The target is acylphosphatase from Chitinophaga.

Target sequence: MTTQSIIHKEIIIKGHVQGVGFRVNAKRVAESMKVQGQVKNLLDGSVWIMAEATPENMENFISWCKSGPAMAVVKEVNVTDGEVEHIKGFTILYS

Starting minibinder: MTEEERKFFEKNSKILSKIREKLLKEIKKSGGKKRKIAEEQLEKVHILPNFLDMLVEMVLEEDQ

Predicted starting complex, target first:
Amino acid sequence: MTTQSIIHKEIIIKGHVQGVGFRVNAKRVAESMKVQGQVKNLLDGSVWIMAEATPENMENFISWCKSGPAMAVVKEVNVTDGEVEHIKGFTILYS
Amino acid sequence: MTEEERKFFEKNSKILSKIREKLLKEIKKSGGKKRKIAEEQLEKVHILPNFLDMLVEMVLEEDQ
Repeated sequence: MTTQSIIHKEIIIKGHVQGVGFRVNAKRVAESMKVQGQVKNLLDGSVWIMAEATPENMENFISWCKSGPAMAVVKEVNVTDGEVEHIKGFTILYS
Repeated sequence: MTEEERKFFEKNSKILSKIREKLLKEIKKSGGKKRKIAEEQLEKVHILPNFLDMLVEMVLEEDQ
């Protein structure tokens, strides 16, 4: 089965964003917005997200990432394009 | 989540950001074995934000 017009984005979120529930809240938001992908904490302190969705759902998801959960202080969001991998579900990577 | 729990997570996130920044600066200025040691220290410190995020998840589920 193919999802029509899905796009792939890599999202790097910088700030005080680790240890504040960013990953669990990103999963909840992604599921509500029909966004597939993965999220993890990087060694440099950023949160990394690989996301696949329709352009409209992606725009809404990235808009949420710019604020994050209430405890987070988001200072920068960098978005780059990538090839669609047809990811199933939205998964938190714990390592 | 109580206000006390929220303050705990916010404070620790900021402290960890400062510790990480110090280690990253050390990695940038060092080479060879000294840089490798600092990189290994950063990996060990990185356990803490992952652990804190799991604690946030537990607190949020408890509020159900």

All structures and outcomes here come from computation, and none has been measured in an experiment.

## Variant 1: Ser17 and Val56

If we give the binder alanine in place of Ser17 and isoleucine in place of Val56, we see tighter predicted binding. On the first helix, Ala17 gives up serine's hydrogen bond to target His16. Binder Ser13 takes it over, leaving the backbone of target Gln18 and settling against Gly19. On the second helix, Ile56 still covers target Val20 and Gly21 but loses Met71.

The larger hydrophobic side chain may fit this loop better, though neither edit can be credited alone. Both carry forward.

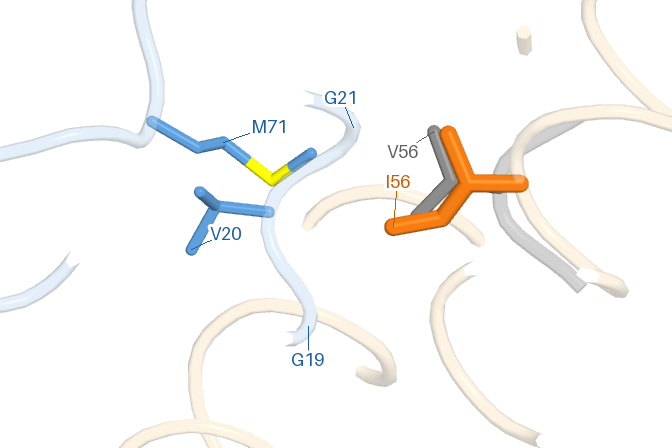
Isoleucine in place of Val56 near target Gly19, Val20, Gly21 and Met71, with the old side chain gray, the new one orange and target residues blue. Here and below, any dashes link polar atoms that lie close in one sampled model; only those that persist from model to model count as bonds in the text.

## Variant 2: Asn50 and Asp53

In the modelled complex, the variant with threonine in place of Asn50 and glutamate in place of Asp53 binds less favorably than the best design so far. Both second-helix positions lose their hydrogen bonds to target Asn41. Thr50 keeps a bond to target Arg23 and adds contact with Tyr94. Glu53 forms a salt bridge with target Arg23, while binder Glu57 loses its own.

Asp53 had hydrogen-bonded the target backbone at Gly19, Val20 and Gly21, but glutamate holds only Gly19. The shared cost cannot be split between the edits, and both are dropped.

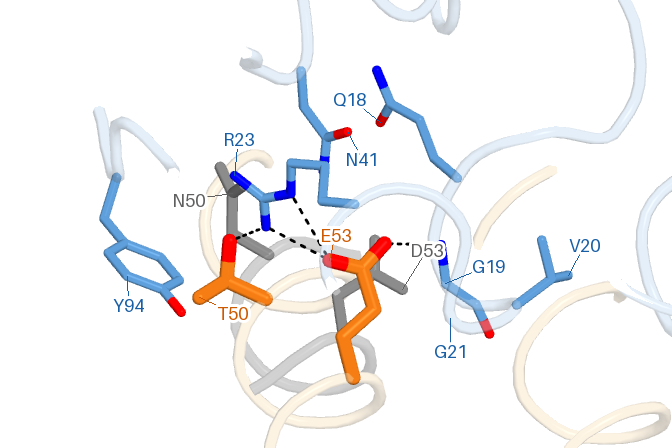
Threonine in place of Asn50 and glutamate in place of Asp53, near target Gly19, Arg23, Asn41 and Tyr94.

## Variant 3: Leu42

What methionine in place of Leu42 does to predicted binding is weaken it sharply. Either side chain, on the second helix, only grazes target Leu43. Elsewhere, binder Arg20 gains a hydrogen bond to target Gln18, and binder Leu24 leaves target Asp44. These small shifts do not explain so large a loss. Leucine stays.

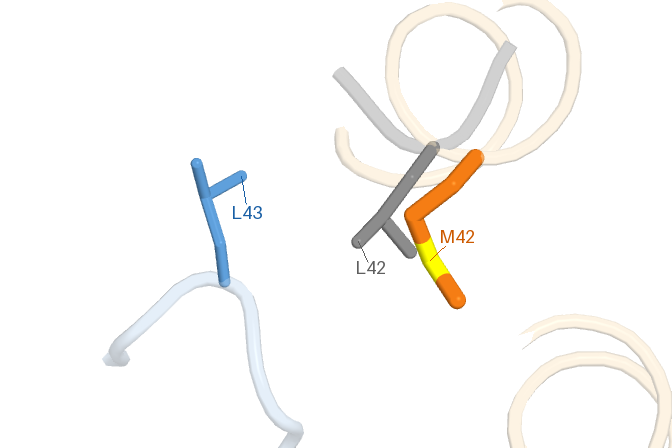
Methionine in place of Leu42, beside target Leu43.

## Variant 4: Ile56 and Glu57

With valine in place of Ile56 and methionine in place of Glu57, modelled binding appears greatly diminished. The binder can no longer be placed reliably on the target. Before, Ile56 covered target Val20 and Gly21, while Glu57 formed a salt bridge with target Arg23, touched Val24 and hydrogen-bonded Tyr94.

Since the starting design docked with Val56, losing the carboxylate at 57 is the likelier cause. Neither edit is kept.

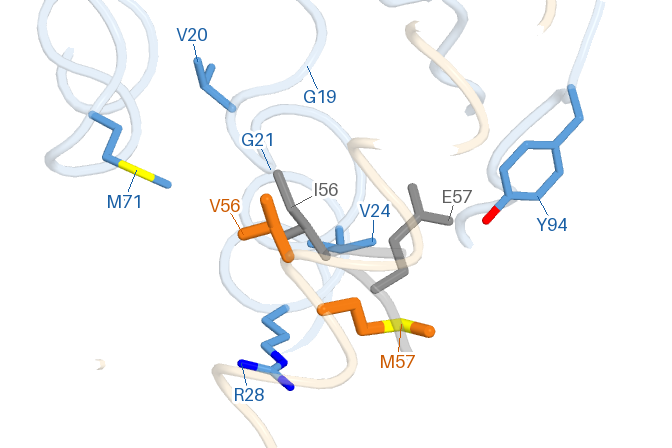
Valine in place of Ile56 and methionine in place of Glu57, near target Val20, Gly21, Val24 and Tyr94.

## Variant 5: Met54

Given isoleucine in place of Met54, the variant is expected to surpass the best design so far in binding. Methionine rested against target Tyr94, which the shorter, branched isoleucine only brushes. Its second-helix neighbors adjust: Asn50 meets target Tyr94, Pro49 meets target Gln18, and Asp53 forms a salt bridge with target Arg23. Hydrogen bonds to target Asn41 are lost.

The gain may come from how the helix settles as a whole. Ile54 carries forward.

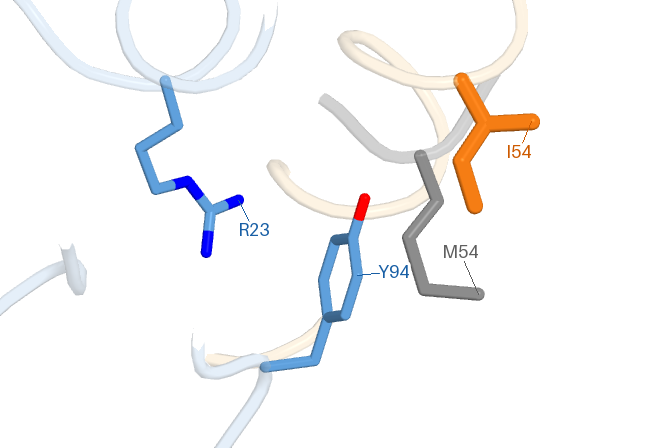
Isoleucine in place of Met54, near target Arg23 and Tyr94.

## Variant 6: His46 and Asn50

Computationally, the binder carrying threonine in place of His46 and tryptophan in place of Asn50 binds far less favorably than the best design so far. No trustworthy complex emerges. His46 had lain across target Asn41, Leu42 and Leu43, and Asn50 had hydrogen-bonded target Arg23 and the Tyr94 backbone.

Threonine may be too small to replace the ring, or tryptophan too bulky for a polar site. Both edits are discarded.

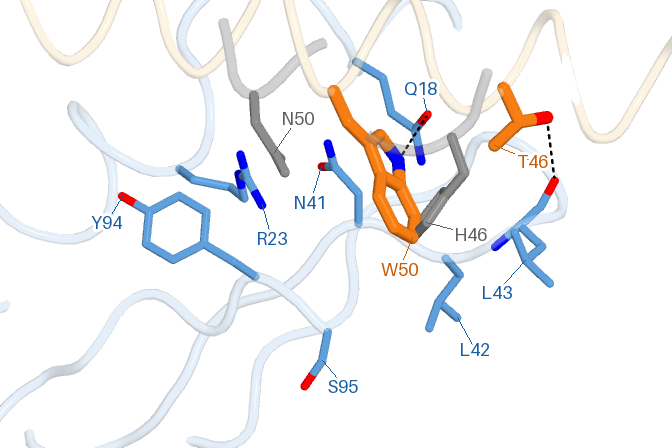
Threonine in place of His46 and tryptophan in place of Asn50, near target Arg23, Asn41, Leu42, Leu43 and Tyr94.

## Variant 7: Lys14

If we introduce isoleucine in place of Lys14, we see much looser predicted binding. Both residues make only glancing contact with target His16. Hydrogen bonds to target Asn41 return, while binder Met1 and Ile56 lose touch with target Met71.

The local contacts offer little explanation, though a branched hydrophobic residue may suit this part of the first helix less than a flexible, charged one. Lysine stays.

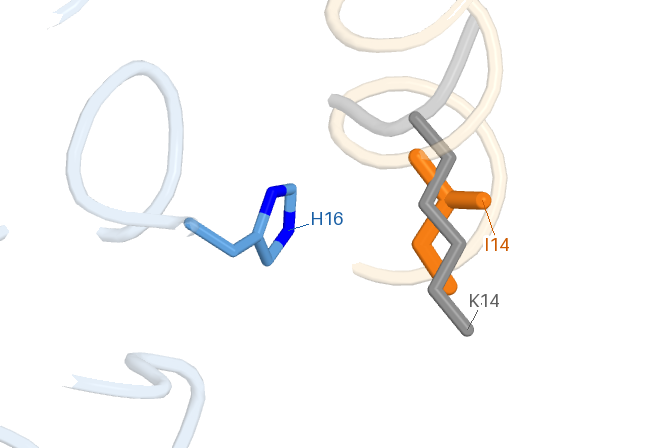
Isoleucine in place of Lys14, beside target His16.

## Variant 8: Lys28

In the modelled complex, the variant with glutamate in place of Lys28 binds less favorably than the best design so far. Neither residue makes lasting contact with the target from this first-helix position. Elsewhere, packing against target Gln18, Met71 and Tyr94 thins, while bonds to Asn41 return. The charge reversal may act indirectly, but the cause is unclear. The edit is dropped.

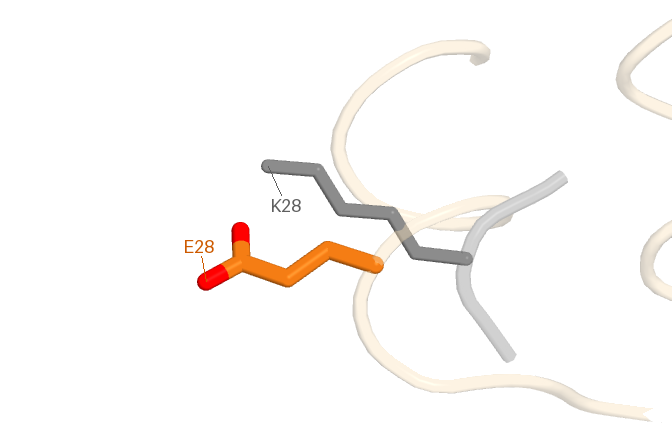
Glutamate in place of Lys28, with no target residue near enough to draw.

## Variant 9: Phe9 and Asp53

Together, leucine in place of Phe9 and methionine in place of Asp53 are predicted to weaken binding severely. The variant finds no dependable position on the target. Phe9 had leaned on target Met71, while Asp53 bonded the target backbone at Val20 and Gly21 and paired with Arg23.

Methionine cannot reproduce those polar interactions, which makes it the main suspect, though losing the aromatic ring could contribute. Neither edit is kept.

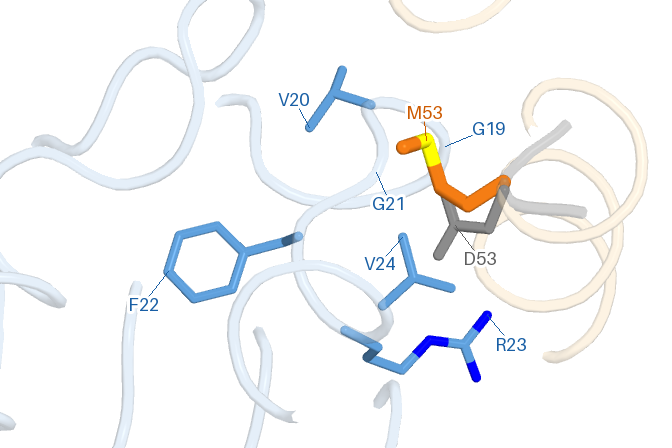
Methionine in place of Asp53, laid onto the earlier design's pose beside target Gly19 through Val24.

## Variant 10: Phe51

With leucine in place of Phe51, computed binding appears diminished. Neither side chain consistently touches the target, yet its second-helix neighbors shift. Pro49 leaves target Gln18, Asn50 stops packing against target Tyr94, and Asp53 loses its salt bridge to target Arg23, although bonds to target Asn41 return. The ring may support this stretch from within the binder. Phenylalanine stays.

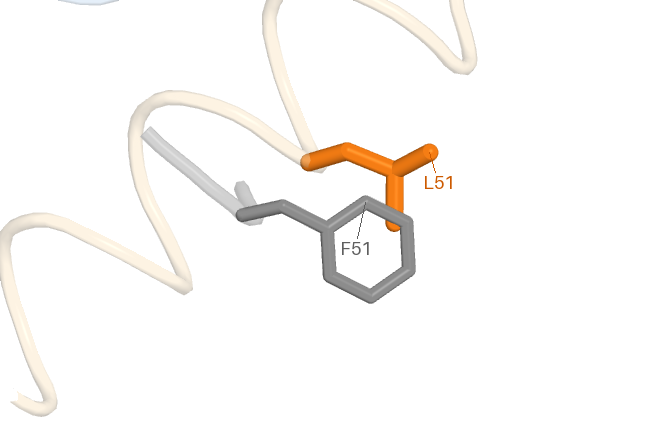
Leucine in place of Phe51, with no target residue close enough to show.

## Variant 11: Glu57

Given lysine in place of Glu57, the variant is expected to fall far short of the best design so far in binding. Its placement on the target becomes uncertain. Just before this edit, Glu57 only rests against target Val24, but target Arg23 and Arg28 are nearby. A positive side chain probably meets repulsion where a negative one was welcome. Glutamate stays.

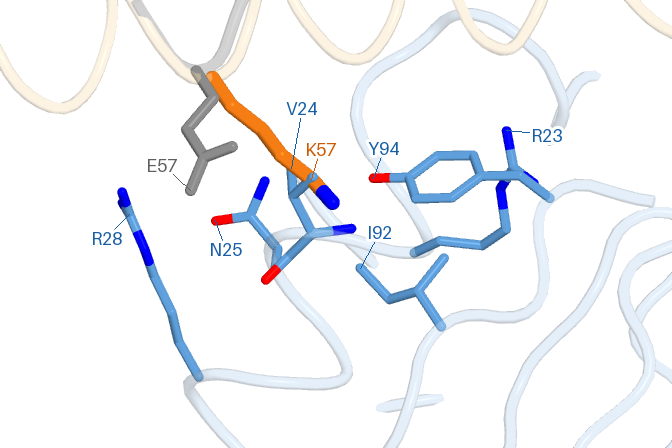
Lysine in place of Glu57, laid onto the earlier design's pose near target Arg23, Val24, Arg28 and Tyr94.

## Variant 12: Lys14

Computationally, the binder carrying arginine in place of Lys14 binds comparably to the best design so far. Arginine lies against target His16, which lysine only skims, but the closer contact brings no clear benefit. Set beside the isoleucine result, this suggests that a long, positively charged residue suits the position. The edit is not adopted.

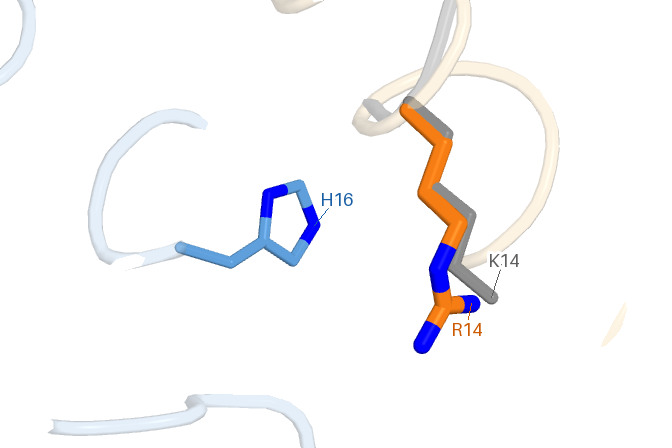
Arginine in place of Lys14, beside target His16.

## Variant 13: Ser13 and Ile56

If we introduce aspartate in place of Ser13 and glycine in place of Ile56, we see far looser predicted binding. There is no convincing docked arrangement. Ser13 had hydrogen-bonded target His16 and touched Gly19, while Ile56 covered target Val20, Gly21 and Met71.

Aspartate may force a charge into a close fit, and glycine removes hydrophobic surface and tends to loosen helices. Either could be responsible, and both are dropped.

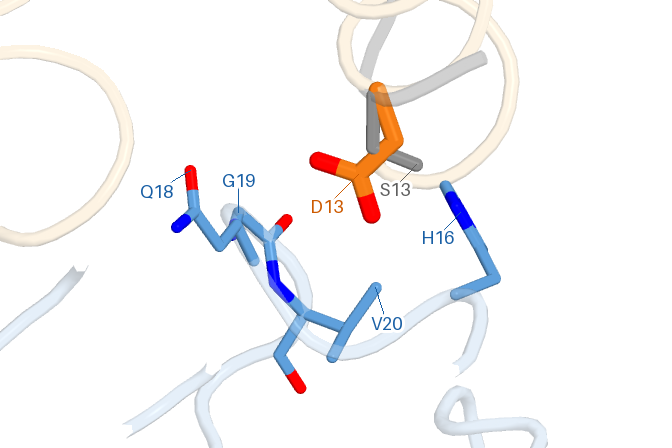
Aspartate in place of Ser13, laid onto the earlier design's pose near target His16, Gln18, Gly19 and Val20.

## Variant 14: Pro49

What serine in place of Pro49 does to predicted binding is strengthen it. Proline sat against target Gln18, whereas serine only lightly touches Gln18 and Asn41. However, binder Arg20 now hydrogen-bonds target Gln18 and contacts Asp44, and binder Asn50 trades packing against target Tyr94 for a bond to Asn41. Binder Met1 and Phe9 leave target Met71.

Proline restricts the backbone and lacks an amide hydrogen, so replacing it may let the second helix settle more comfortably. Ser49 carries forward.

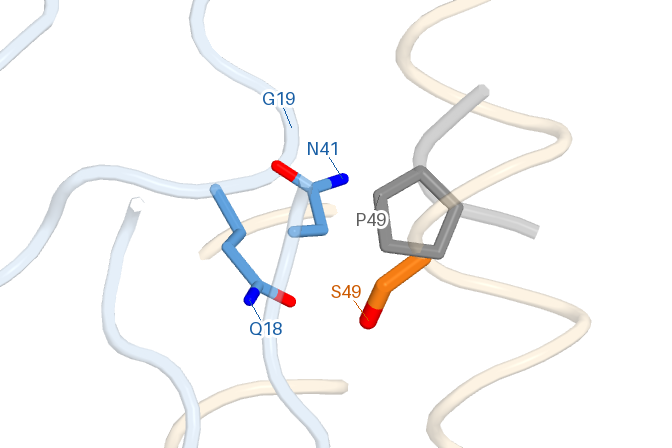
Serine in place of Pro49, near target Gln18, Gly19 and Asn41.

## Variant 15: Asp53

With glutamate in place of Asp53, modelled binding appears greatly diminished. Aspartate bonded the target backbone from Gly19 to Gly21, and the longer glutamate extends that reach to Phe22 and Arg23. Yet neither it nor binder Asn50 keeps a hydrogen bond to target Asn41.

Those bonds also vanished in variant 5, which improved, so they cannot be the whole story. The extra methylene may strain the fit in ways the contacts do not reveal. Aspartate stays.

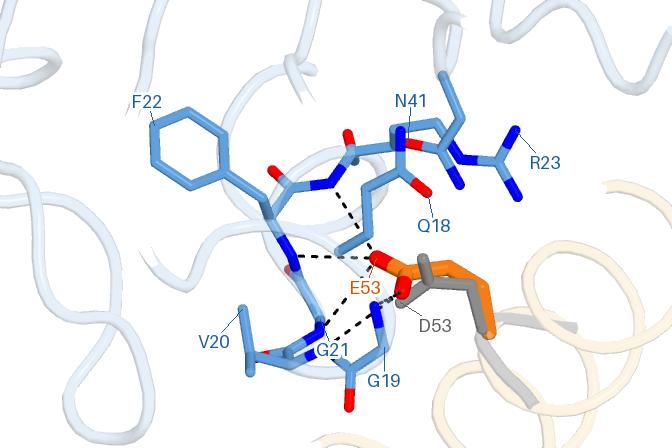
Glutamate in place of Asp53, near target Gln18 through Arg23 and Asn41.

## Variant 16: Lys14

In the modelled complex, the variant with arginine in place of Lys14 binds about as favorably as the best design so far, which now includes Ser49. Arginine again makes fuller contact with target His16, and binder Arg6 reaches target Met71. These additions seem to count for little, and lysine remains.

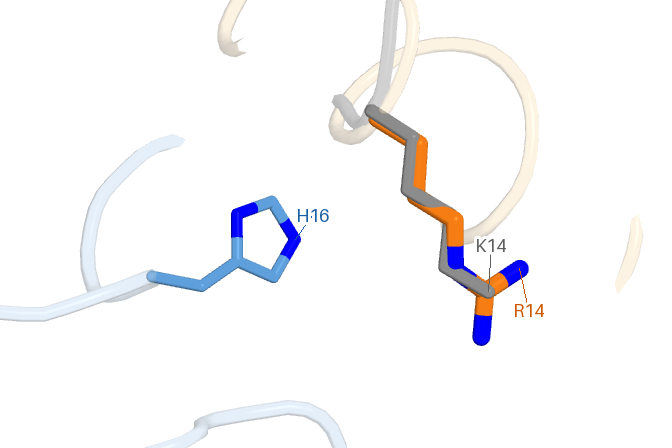
Arginine in place of Lys14, next to target His16.

## Variant 17: Glu57

Given phenylalanine in place of Glu57, the variant is expected to bind far more weakly than the best design so far. The ring preserves contact with target Val24 but loses the salt bridge to Arg23 and the hydrogen bond to Tyr94. Binder Asp53 picks up target Arg23 without making up the difference. Hydrophobic contact alone is apparently not enough at 57, and glutamate stays.

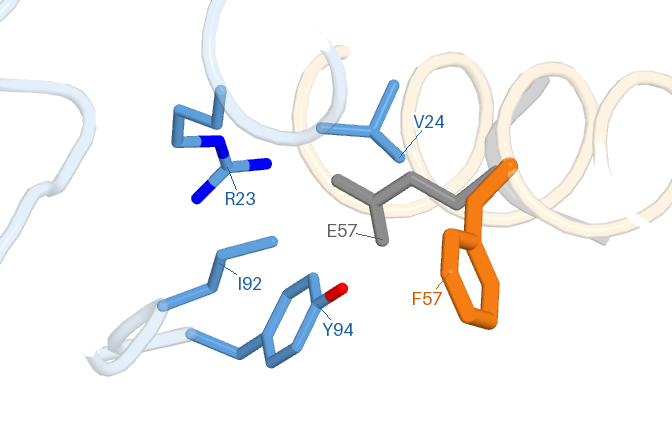
Phenylalanine in place of Glu57, near target Arg23, Val24, Ile92 and Tyr94.

## Variant 18: Ser13 and Asp53

Computationally, the binder carrying tyrosine in place of Ser13 and glutamine in place of Asp53 binds much less favorably than the best design so far. The complex is too uncertain to read new contacts from. Ser13 had fitted against target His16 and Gly19, where tyrosine may be too large. Asp53 had bonded target Asn41 and the Gly19 to Gly21 backbone, which may suit a longer, neutral amide poorly. The effects cannot be separated, and neither edit is kept.

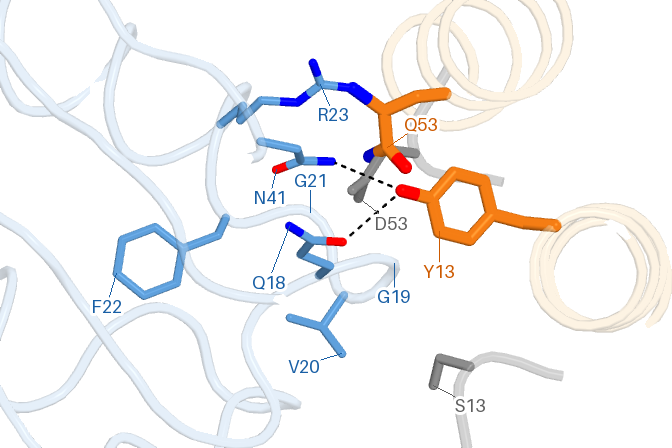
Tyrosine in place of Ser13 and glutamine in place of Asp53, with target Gln18 through Arg23 and Asn41.

## Variant 19: Leu60

If we introduce glutamine in place of Leu60, we see predicted binding hold about steady. The backbone hydrogen bond to target Arg28 persists, glutamine adds a bond to target Asn25, and binder Phe9 returns to target Met71. Near the end of the second helix, the new bond may merely replace one to water. Leucine remains.

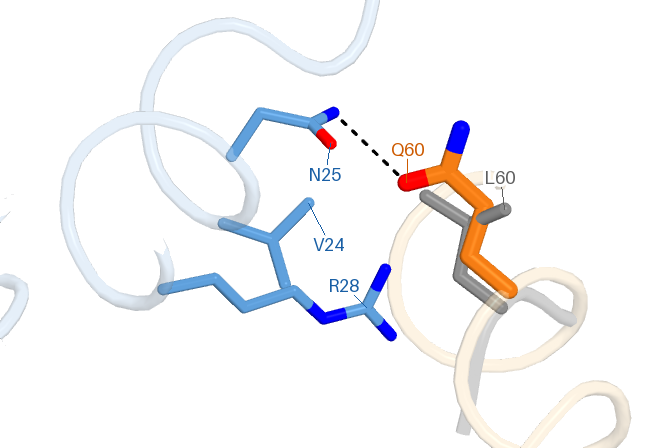
Glutamine in place of Leu60, near target Val24, Asn25 and Arg28.

## The resulting design

The best design overall is variant 14, which carries Ala17, Ser49, Ile54 and Ile56 and is predicted to bind far better than the starting minibinder.

Final sequence: MTEEERKFFEKNSKILAKIREKLLKEIKKSGGKKRKIAEEQLEKVHILSNFLDILIEMVLEEDQ

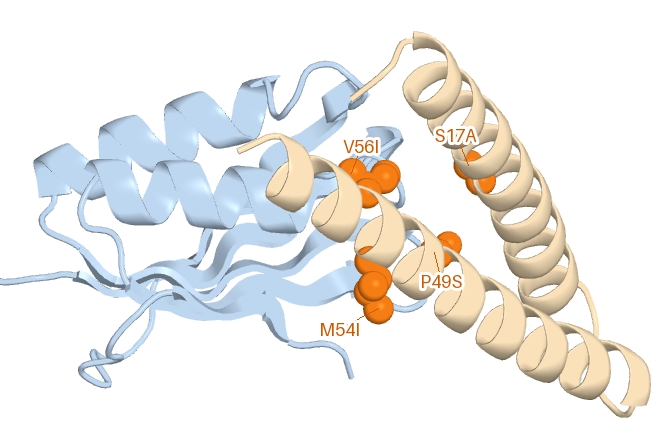
The whole final complex, with the target pale blue, the binder pale orange and side chains that differ from the start as orange spheres.

## What this target wants

The predictions favor a binder whose second helix presents two acidic side chains. Asp53 offers a short carboxylate to the target backbone from Gly19 to Gly21 and to Asn41, while Glu57 engages target Arg23, Val24 and Tyr94. Around them, the favored design places polar Asn50 by target Arg23 and Asn41, the His46 ring across target Asn41 to Leu43, and hydrophobic Leu52 and Ile56 against the target's Gly19 loop. Isoleucine is preferred to methionine at binder position 54, and serine to proline at 49. On the first helix, small Ser13 bonds target His16, and Arg20 reaches target Gln18 and Asp44. The evidence at binder positions 13, 17, 46, 50 and 56 comes only from paired edits, and at 20 and 52 from contacts alone.

The predictions argue against lengthening Asp53, and probably against neutralizing it. They also disfavor a positive or hydrophobic residue at binder position 57. Little target contact does not make a binder position free to change, as isoleucine at 14, glutamate at 28, methionine at 42 and leucine at 51 all lower predicted binding. Extra contacts from arginine at 14 or glutamine at 60 add little, so the priority is to keep Asp53 and Glu57 well seated, with close hydrophobic packing beside them.